# A nanobody against the β-sheet of ribosomal protein uS17

The surface covered by this nanobody lay mostly on the β-strands of small ribosomal subunit protein uS17 from Phytoplasma australiense, with a few neighbouring loop and helix residues. Like many exposed sheets, it mixed hydrophobic side chains with polar and charged ones.

Target sequence: MKRNSRKTFVGKVVSDKMQKTITVVVDIYKKDPLYGKRVRQSKKFHVHDEEQVAKIGNLVNFMETRPLSKTKKFRLLKVLSHGKESEVRHSGETK

Starting nanobody (VHH): QVQLQESGGGLVQAGGSLRLSCAVSGSISGRYFMGWYRQAPGKQREFVASITSNGDTDYRDSVKGRFTISRDNAKNTVYLQMNSLKPEDTAVYYCNAISIDGYYAGEGEDYWGQGTQVTVSS

Predicted structure:
């Protein structure tokens, strides 16, 4: 039986420069198939924010949606944390 | 399965205090966020406060210094202590939990309670 479900994600907003579009980084912990260790990987997503409620540093919940453009297949569901915008860091640079 | 049950809402005078509780039945594995959201009539549901599985907290600016979110792992319960309440805080308050796991940090489920009414009279 086929279910028409869409994936949801949690990530941190790292850019809100584009109109109604935020860039969100998601940290994914992936188990190494050979050694069983968890390895952190980061992916960037372009997320539609119709009401422009999310800001840099916010932690957000977003989901897959019908493609809005070639690069925009996701939309904002809600803000989970407003965070401290001054503390946004690039992933991987300190740990 | 995970279920969330809010309690502690009610009617209070401006300047008063209430403590909301969110009891969690079941368990949430991995990293997770729990938080409080509120919705006043005719308005969109808005973020109030959050706490992570590691104990990190955050708040909307309008409640900082007045509200405190906390967690008691032994009771599997999240609290929202609301002090210095204002009529603007009147809303239905919802408890929410969302898990973060695996490849995309959250093909987990989003859990909501039924809500508890908080009314602040002037």
């Amino acid at each position: 039986m086929k279910r028409n479900s869409r994936k949801t994600f949690v990530g941190k907003v790292v850019s809100d420069k584009m109109q109604k579009t935020i860039t969100v980084v998601v940290d994914i912990y992936k188990k190494d198939p050979l050694y069983g260790k968890r390895v952190r990987q980061s992916k960037k997503f372009h997320v539609h924010d119709e009401e422009q409620v999310a800001k840099i540093g916010n932690l957000v919940n977003f989901m897959e949606t019908r493609p809005l453009s070639k690069t925009k297949k996701f939309r904002l569901l809600k803000v989970l944390s407003h965070g401290k915008e001054s503390e946004v860091r690039h992933s991987g640079e300190t740990k | 399965q995970v279920q969330l049950q809010e309690s502690g809402g009610g009617l209070v005078q401006a300047g008063g205090s209430l403590r909301l509780s969110c009891a969690v039945s079941g368990s949430i594995s991995g990293r997770y966020f729990m938080g409080w959201y509120r919705q006043a009539p005719g308005k969109q549901r808005e973020f109030v406060a959050s706490i992570t599985s590691n104990g990190d907290t955050d708040y909307r600016d309008s409640v900082k210094g007045r509200f405190t979110i906390s967690r008691d792992n032994a009771k599997n319960t999240v609290y929202l202590q609301m002090n210095s309440l204002k009529p603007e805080d009147t809303a239905v308050y919802y408890c929410n939990a969302i898990s973060i796991d695996g490849y995309y940090a959250g093909e987990g489920e989003d859990y909501w309670g039924q809500g508890t009414q908080v009314t602040v009279s002037s």

All structures and binding outcomes here were computed, and none was tested by experiment. Residues are numbered sequentially along each chain, without an antibody numbering scheme. A script chose the mutations, all in the binder, and each design was compared with the baseline, the best design up to that point. The starting nanobody had no reliable placement on the target.

## CDR1, CDR3 and the target's first strand

The first design, F33K in CDR1, scored below the start. A flexible cation replaced an aromatic ring, but neither version docked convincingly, so there were no contacts to explain the difference.

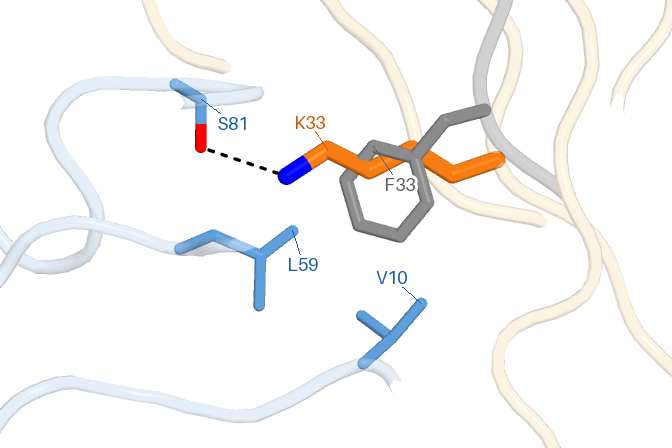
F33K beside target Val10, Leu59 and Ser81, with the old side chain gray, the new one orange and target residues blue. Only one of the repeated predictions is pictured each time, with dashes for its possible hydrogen bonds; the text follows the consensus of the predictions, so the two can differ.

With G102E, A105L and E107P in CDR3, predicted affinity was higher, and a defined pose emerged. Binder Leu105 lay against target Val10, Gly11 and Leu59, and its backbone hydrogen-bonded to target Asp27. Binder Pro107 rested on target Phe9, while the new glutamate found no steady partner. A larger hydrophobic side chain and a stiffer loop plausibly suited the sheet, though no mutation could be credited alone. All three entered the baseline.

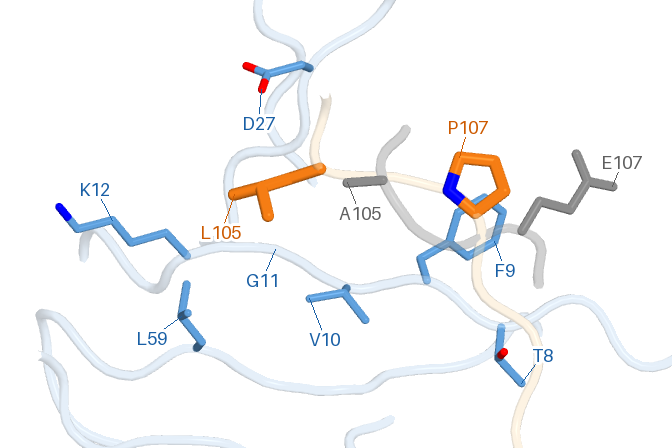
A105L and E107P near target Phe9, Val10 and Asp27, with the old binder superposed on the new pose.

P107E with G108S weakened the modelled interaction, and the pose became uncertain. In the baseline, binder Pro107 had covered target Phe9, and binder Gly108 had paired backbone to backbone with target Thr8. Either a charge beside the aromatic ring or the loss of glycine's flexibility could have disturbed this stretch.

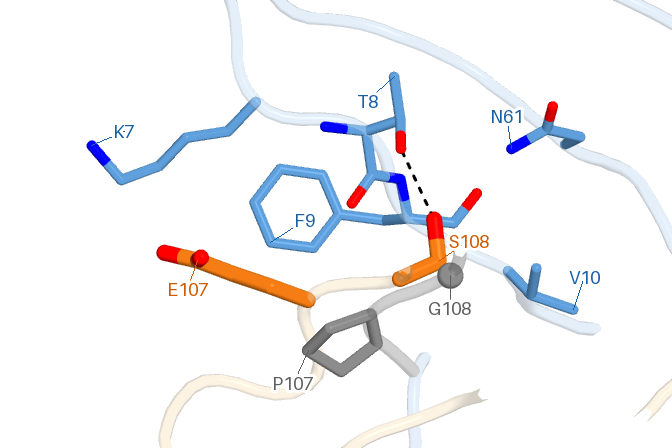
P107E and G108S with target Thr8, Phe9 and Asn61.

The CDR3 pair Y104R and L105K scored far below the baseline. Binder Tyr104 had leaned on target Asp27, Tyr29 and Arg40, and binder Leu105 on the patch around target Val10; the variant could not be placed reliably. Burying lysine on that patch would probably be costly, although the arginine may also have contributed.

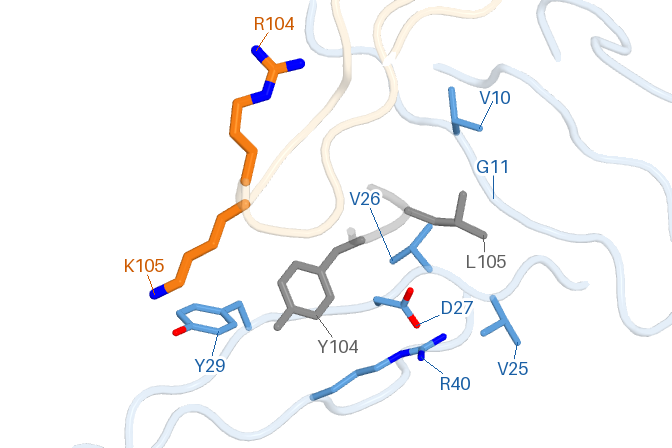
Y104R and L105K overlaid on the earlier pose, with target Val10, Asp27, Tyr29 and Arg40.

Predicted affinity was much lower for F33L, Y59F and D110V, one mutation in each CDR. Binder Phe33 had sat against target Leu59 and Leu80, binder Tyr59 had grazed target His82, and binder Asp110 had formed a salt bridge with target Lys78. No dependable pose remained. Losing the ring or the charge seemed a likelier cause than losing a peripheral hydroxyl.

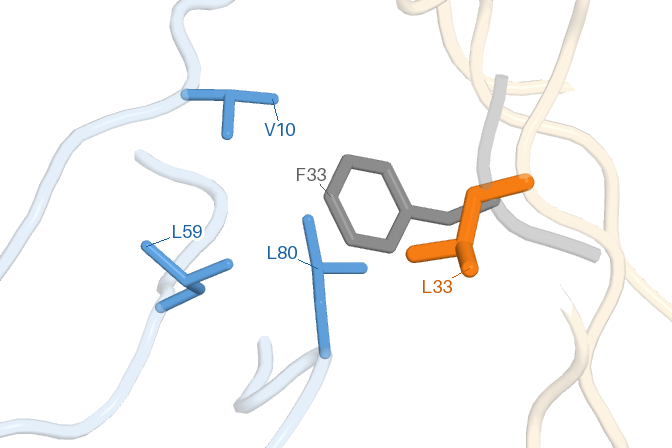
F33L overlaid on the earlier pose, with target Val10, Leu59 and Leu80.

G108S alone scored about level with the baseline and was not kept. The serine preserved the backbone pairing with target Thr8, added hydrogen bonds to target Thr8 and Phe9, and packed against the latter. Binder Ile98, however, lost touch with target Val10, perhaps offsetting the gain. This result pointed to P107E as the damaging half of the earlier pair.

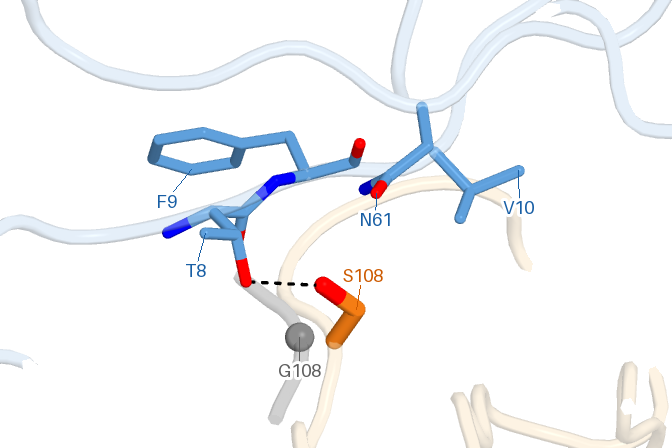
G108S among target Thr8, Phe9, Val10 and Asn61.

Together, I98N, L105Y and P107R were predicted to weaken binding greatly, and the docking was no longer credible. Binder Ile98 had contacted target Val10, Asn61 and Leu80, while binder Leu105 and Pro107 had covered the first strand. Much of CDR3's nonpolar contact surface thus became more polar or bulkier at once, obscuring which change mattered most.

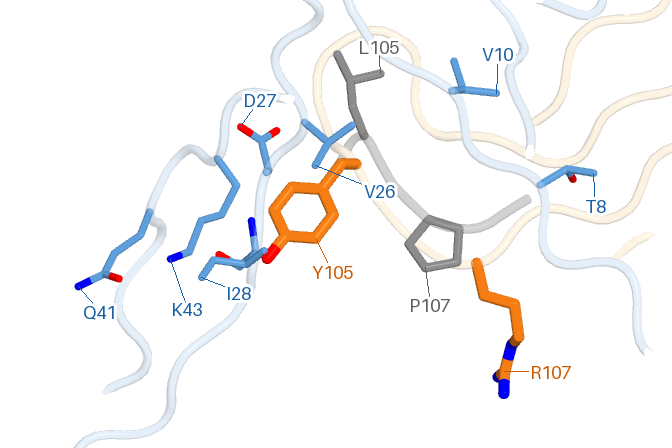
L105Y and P107R overlaid on the earlier pose, with target Thr8, Val10, Asp27 and Ile28.

The combination of I98V, S99L and G108S scored above the baseline and replaced it. The smaller binder Val98 still reached target Asn61 and Leu80 but gave up target Val10. Binder Ser108 engaged target Thr8 and Phe9 and now also hydrogen-bonded to target Asn61, while binder Leu99 made no lasting contact. Since the serine alone had been neutral, the gain apparently needed at least one companion, perhaps to reseat the loop.

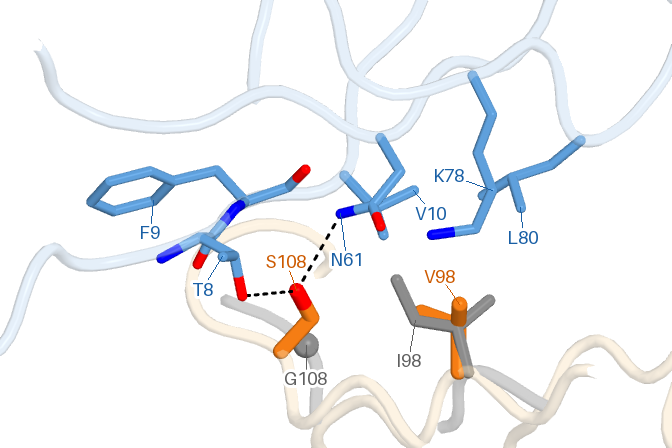
I98V and G108S with target Thr8, Phe9, Asn61 and Leu80.

## The CDR3 tip and the face of the sheet

Y104H left predicted affinity essentially unchanged. In this baseline the binder's tyrosine lay only against target Tyr29. Histidine instead touched target Ile28 and hydrogen-bonded to the backbone of target Tyr29, apparently an even trade, and the tyrosine stayed.

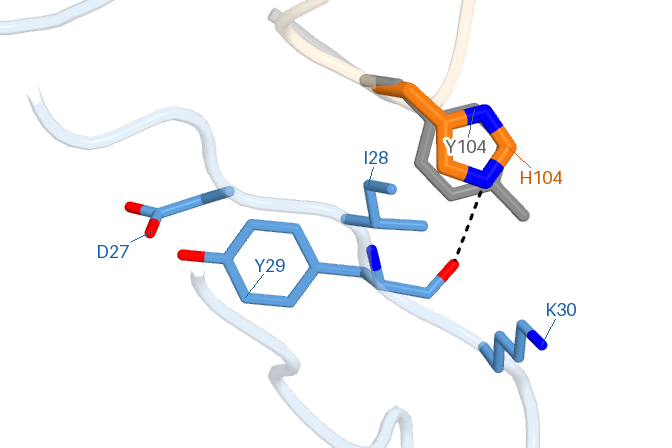
Y104H beside target Asp27, Ile28, Tyr29 and Lys30.

The modelled interaction got weaker with L105H and E109S. Binder His105 contacted and hydrogen-bonded to target Asp27, but lacked leucine's backbone pairing with that residue and its packing against target Val10. Binder residue 109 only brushed target Thr8 in either form, making the lost leucine the more probable cause.

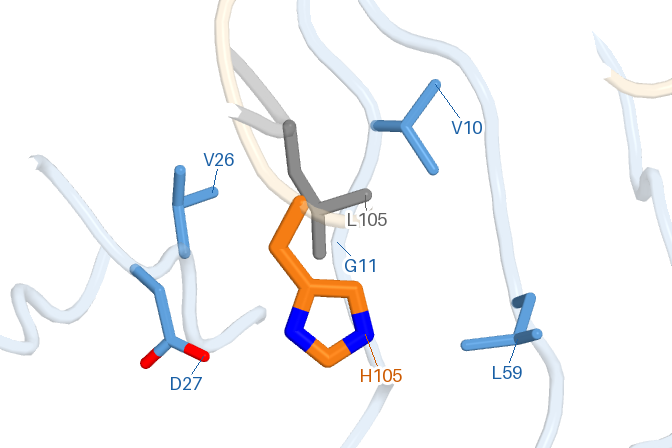
L105H with target Val10, Gly11, Asp27 and Leu59.

On its own, D110F lowered predicted affinity sharply. Phenylalanine could not replace the salt bridge from binder Asp110 to target Lys78, and the nanobody no longer had a settled pose. The site appeared to favor a small acid, though lost charge and added bulk could not be separated.

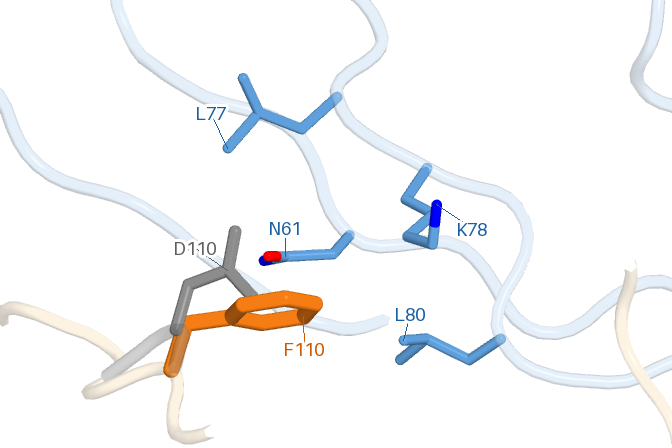
D110F near target Asn61, Leu77, Lys78 and Leu80.

A design carrying F33Y, Y104P and P107R scored about the same as the baseline and was set aside. Binder Tyr33 kept target Leu59 and Leu80 and added target Val10, while binder Pro104 made no stable contact. Binder Arg107 exchanged proline's packing against target Phe9 for contact with target Lys7 and a hydrogen bond to target Ser5. Binder Ser108 lost its bond to target Asn61. Gains and losses seemed to cancel.

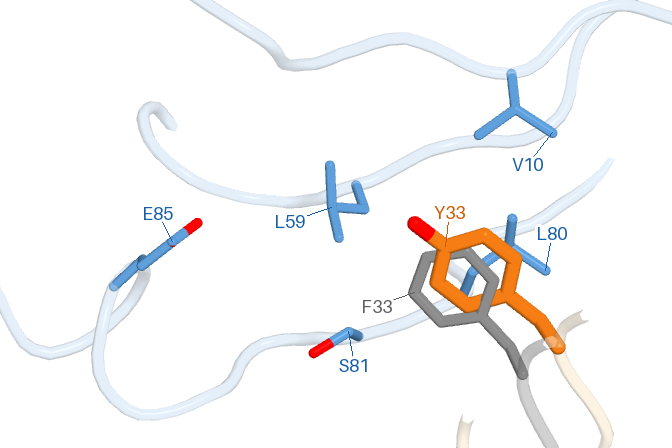
F33Y with target Val10, Leu59 and Leu80.

I28L, N54Y and V98N made little difference to predicted binding, so the baseline stood. Binder positions 28 in CDR1 and 54 in CDR2 had no consistent partner before or after. Binder Asn98 replaced valine's packing with a hydrogen bond to target Asn61, the pose shifted, and binder Ser108 lost its bond to the backbone of target Phe9. With V98N and P107R each tolerated, albeit in other backgrounds, L105Y became the main suspect in the earlier triple containing it.

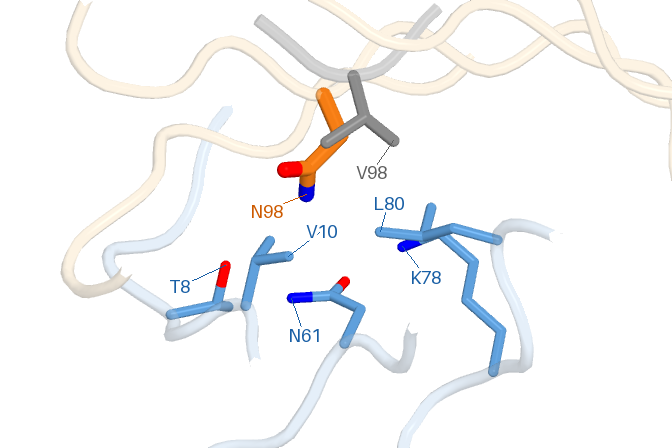
V98N near target Val10, Asn61 and Leu80.

The modelled interaction became far weaker with F33V, D56R and S108K, and no trustworthy pose was found. Valine removed the ring that had covered target Leu59 and Leu80, and lysine put a long chain where serine had fitted closely against target Thr8, Phe9 and Asn61. Either could have been responsible. Binder Asp56 in CDR2 had lacked a steady contact, but its charge reversal could not be cleared.

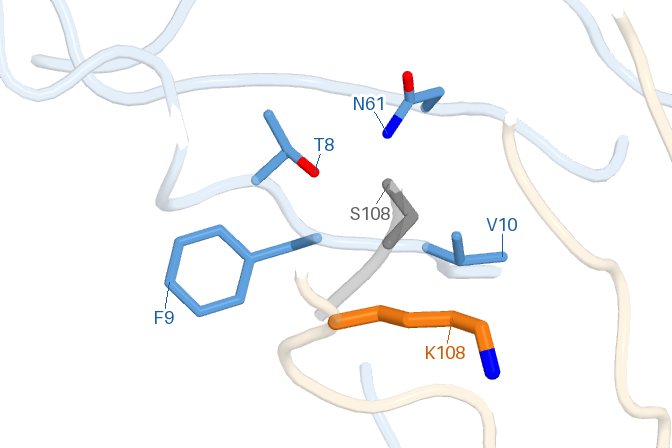
S108K with target Thr8, Phe9, Val10 and Asn61.

Y104L scored on a par with the baseline and was not adopted. Leucine gave up the contact with target Tyr29 and found no substitute, suggesting that the binder's ring there contributed little.

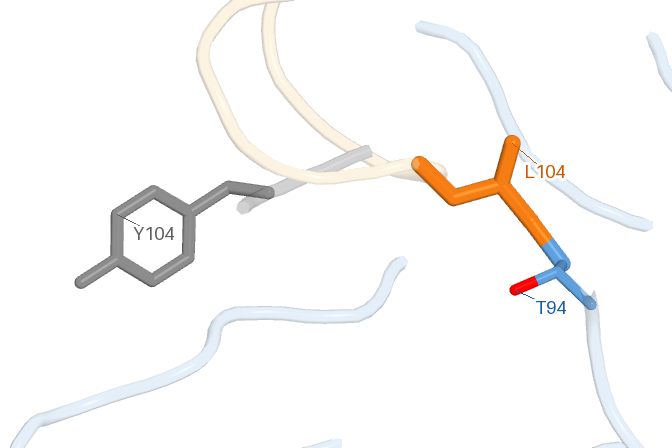
Y104L and target Thr94, with the old binder superposed on the new pose.

Combining D56N, Y104L and D110Y gave much lower predicted affinity. Binder Tyr110 lay against target Thr8 and Leu77, without the salt bridge to target Lys78. Binder Asn56 had no regular partner, and binder Leu104 skimmed target Val10. A new salt bridge from binder Glu102 to target Arg38, and packing of binder Tyr103 against target Tyr29, did not compensate. Because Y104L alone had been neutral and D110F very costly, losing the binder's Asp110 was the likeliest explanation.

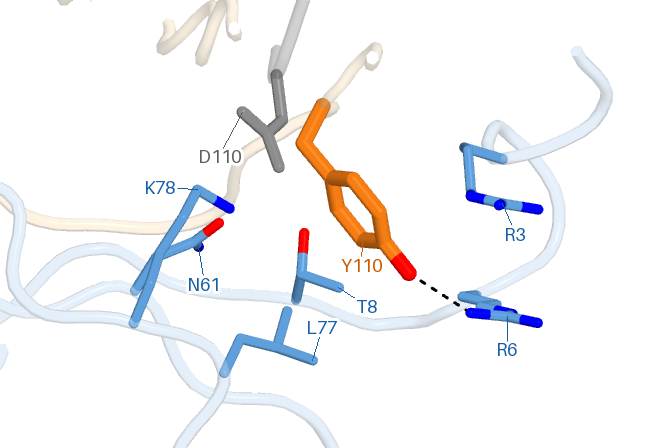
D110Y among target Thr8, Leu77 and Lys78.

Y103G was predicted to strengthen binding and joined the baseline. Both tyrosine and glycine made only glancing contact with target Tyr29, and binder Tyr104 actually lost its packing there, so the contacts did not explain the gain. Glycine may have let the CDR3 tip turn with less strain.

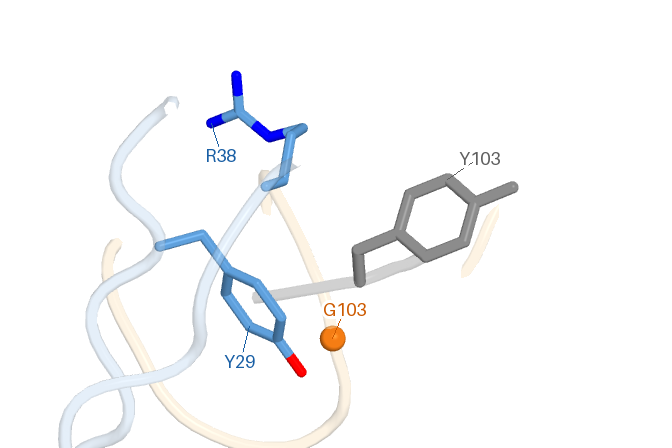
Y103G with target Tyr29 and Arg38.

## CDR2 and the target's C-terminal segment

D58Y scored below the baseline. Binder Asp58 had nestled against target His82 and hydrogen-bonded to its side chain and backbone, whereas tyrosine merely rested on target Ser81. Binder Ser108 also lost its bond to the backbone of target Phe9. A short hydrogen-bond acceptor seemed to suit this polar edge better than a large ring.

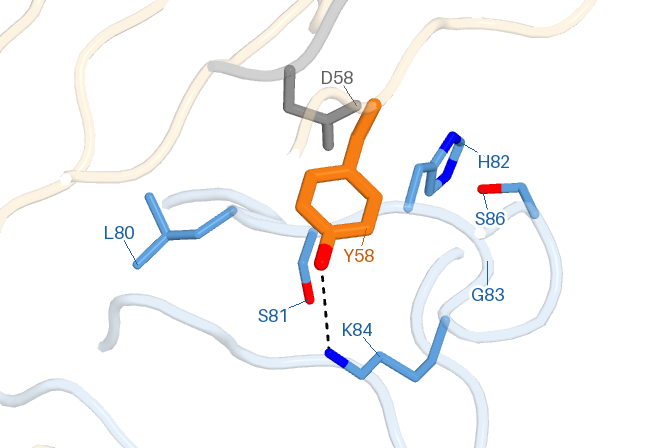
D58Y beside target Leu80, Ser81, His82 and Gly83.

With R31N and D56S, the modelled interaction got stronger, and both were kept. Binder residue 31 in CDR1 had no persistent contact in either form. Binder Ser56 hydrogen-bonded to target Glu87, which the aspartate had not engaged, and binder Asp58 gained a bond to target Ser81. Replacing an acid near a glutamate with a hydroxyl plausibly relieved repulsion, but neither mutation was tested alone.

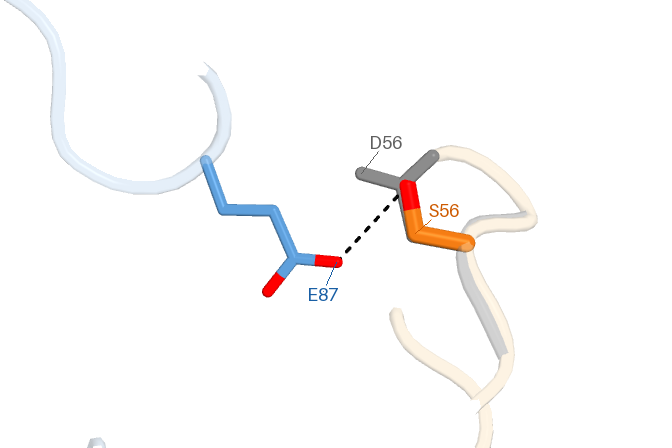
D56S and target Glu87, with the old binder superposed on the new pose.

## The whole interface

That design was the best overall, scoring far above the start with a confidently predicted interface. It carried R31N, D56S, I98V, S99L, G102E, Y103G, A105L, E107P and G108S.

Final nanobody: QVQLQESGGGLVQAGGSLRLSCAVSGSISGNYFMGWYRQAPGKQREFVASITSNGSTDYRDSVKGRFTISRDNAKNTVYLQMNSLKPEDTAVYYCNAVLIDEGYLGPSEDYWGQGTQVTVSS

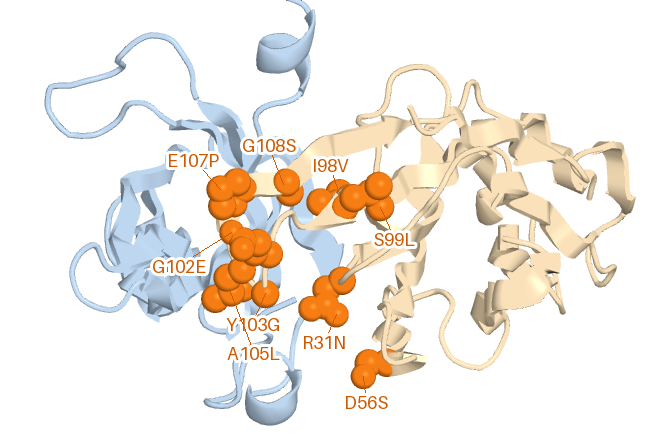
The final complex, with the target pale blue, the binder pale orange and side chains that differ from the start as orange spheres.

The predictions favored a CDR3 running along the target's first strand, with binder Gly106 and Ser108 pairing with the backbones of target Val10 and Thr8. Binder position 108 suited a small residue, 105 a leucine over target Val10 and Gly11, and 107 a proline against target Phe9, though arginine was accommodated there in one combination. Across the sheet, the models preferred an aromatic ring at binder position 33 against target Leu59 and Leu80 and, most clearly, aspartate at binder position 110 opposite target Lys78. The binder's framework residues Tyr37 and Trp112 also lay against that lysine but were never varied.

At the edges, the favored design used polar side chains: binder Asp58 at target Ser81 and His82, binder Ser56 at target Glu87, and binder Glu102 at target Arg38. Within the binder, glycine was preferred to tyrosine at 103, while 104 and, less certainly, 98 tolerated variety. The predictions argued most directly against aromatic replacements for the binder's Asp110 or Asp58, and against lysine at 33. On the weaker evidence of combined mutations, they also disfavored aliphatic residues at 33, charged or aromatic residues at 105, glutamate at 107 and lysine at 108.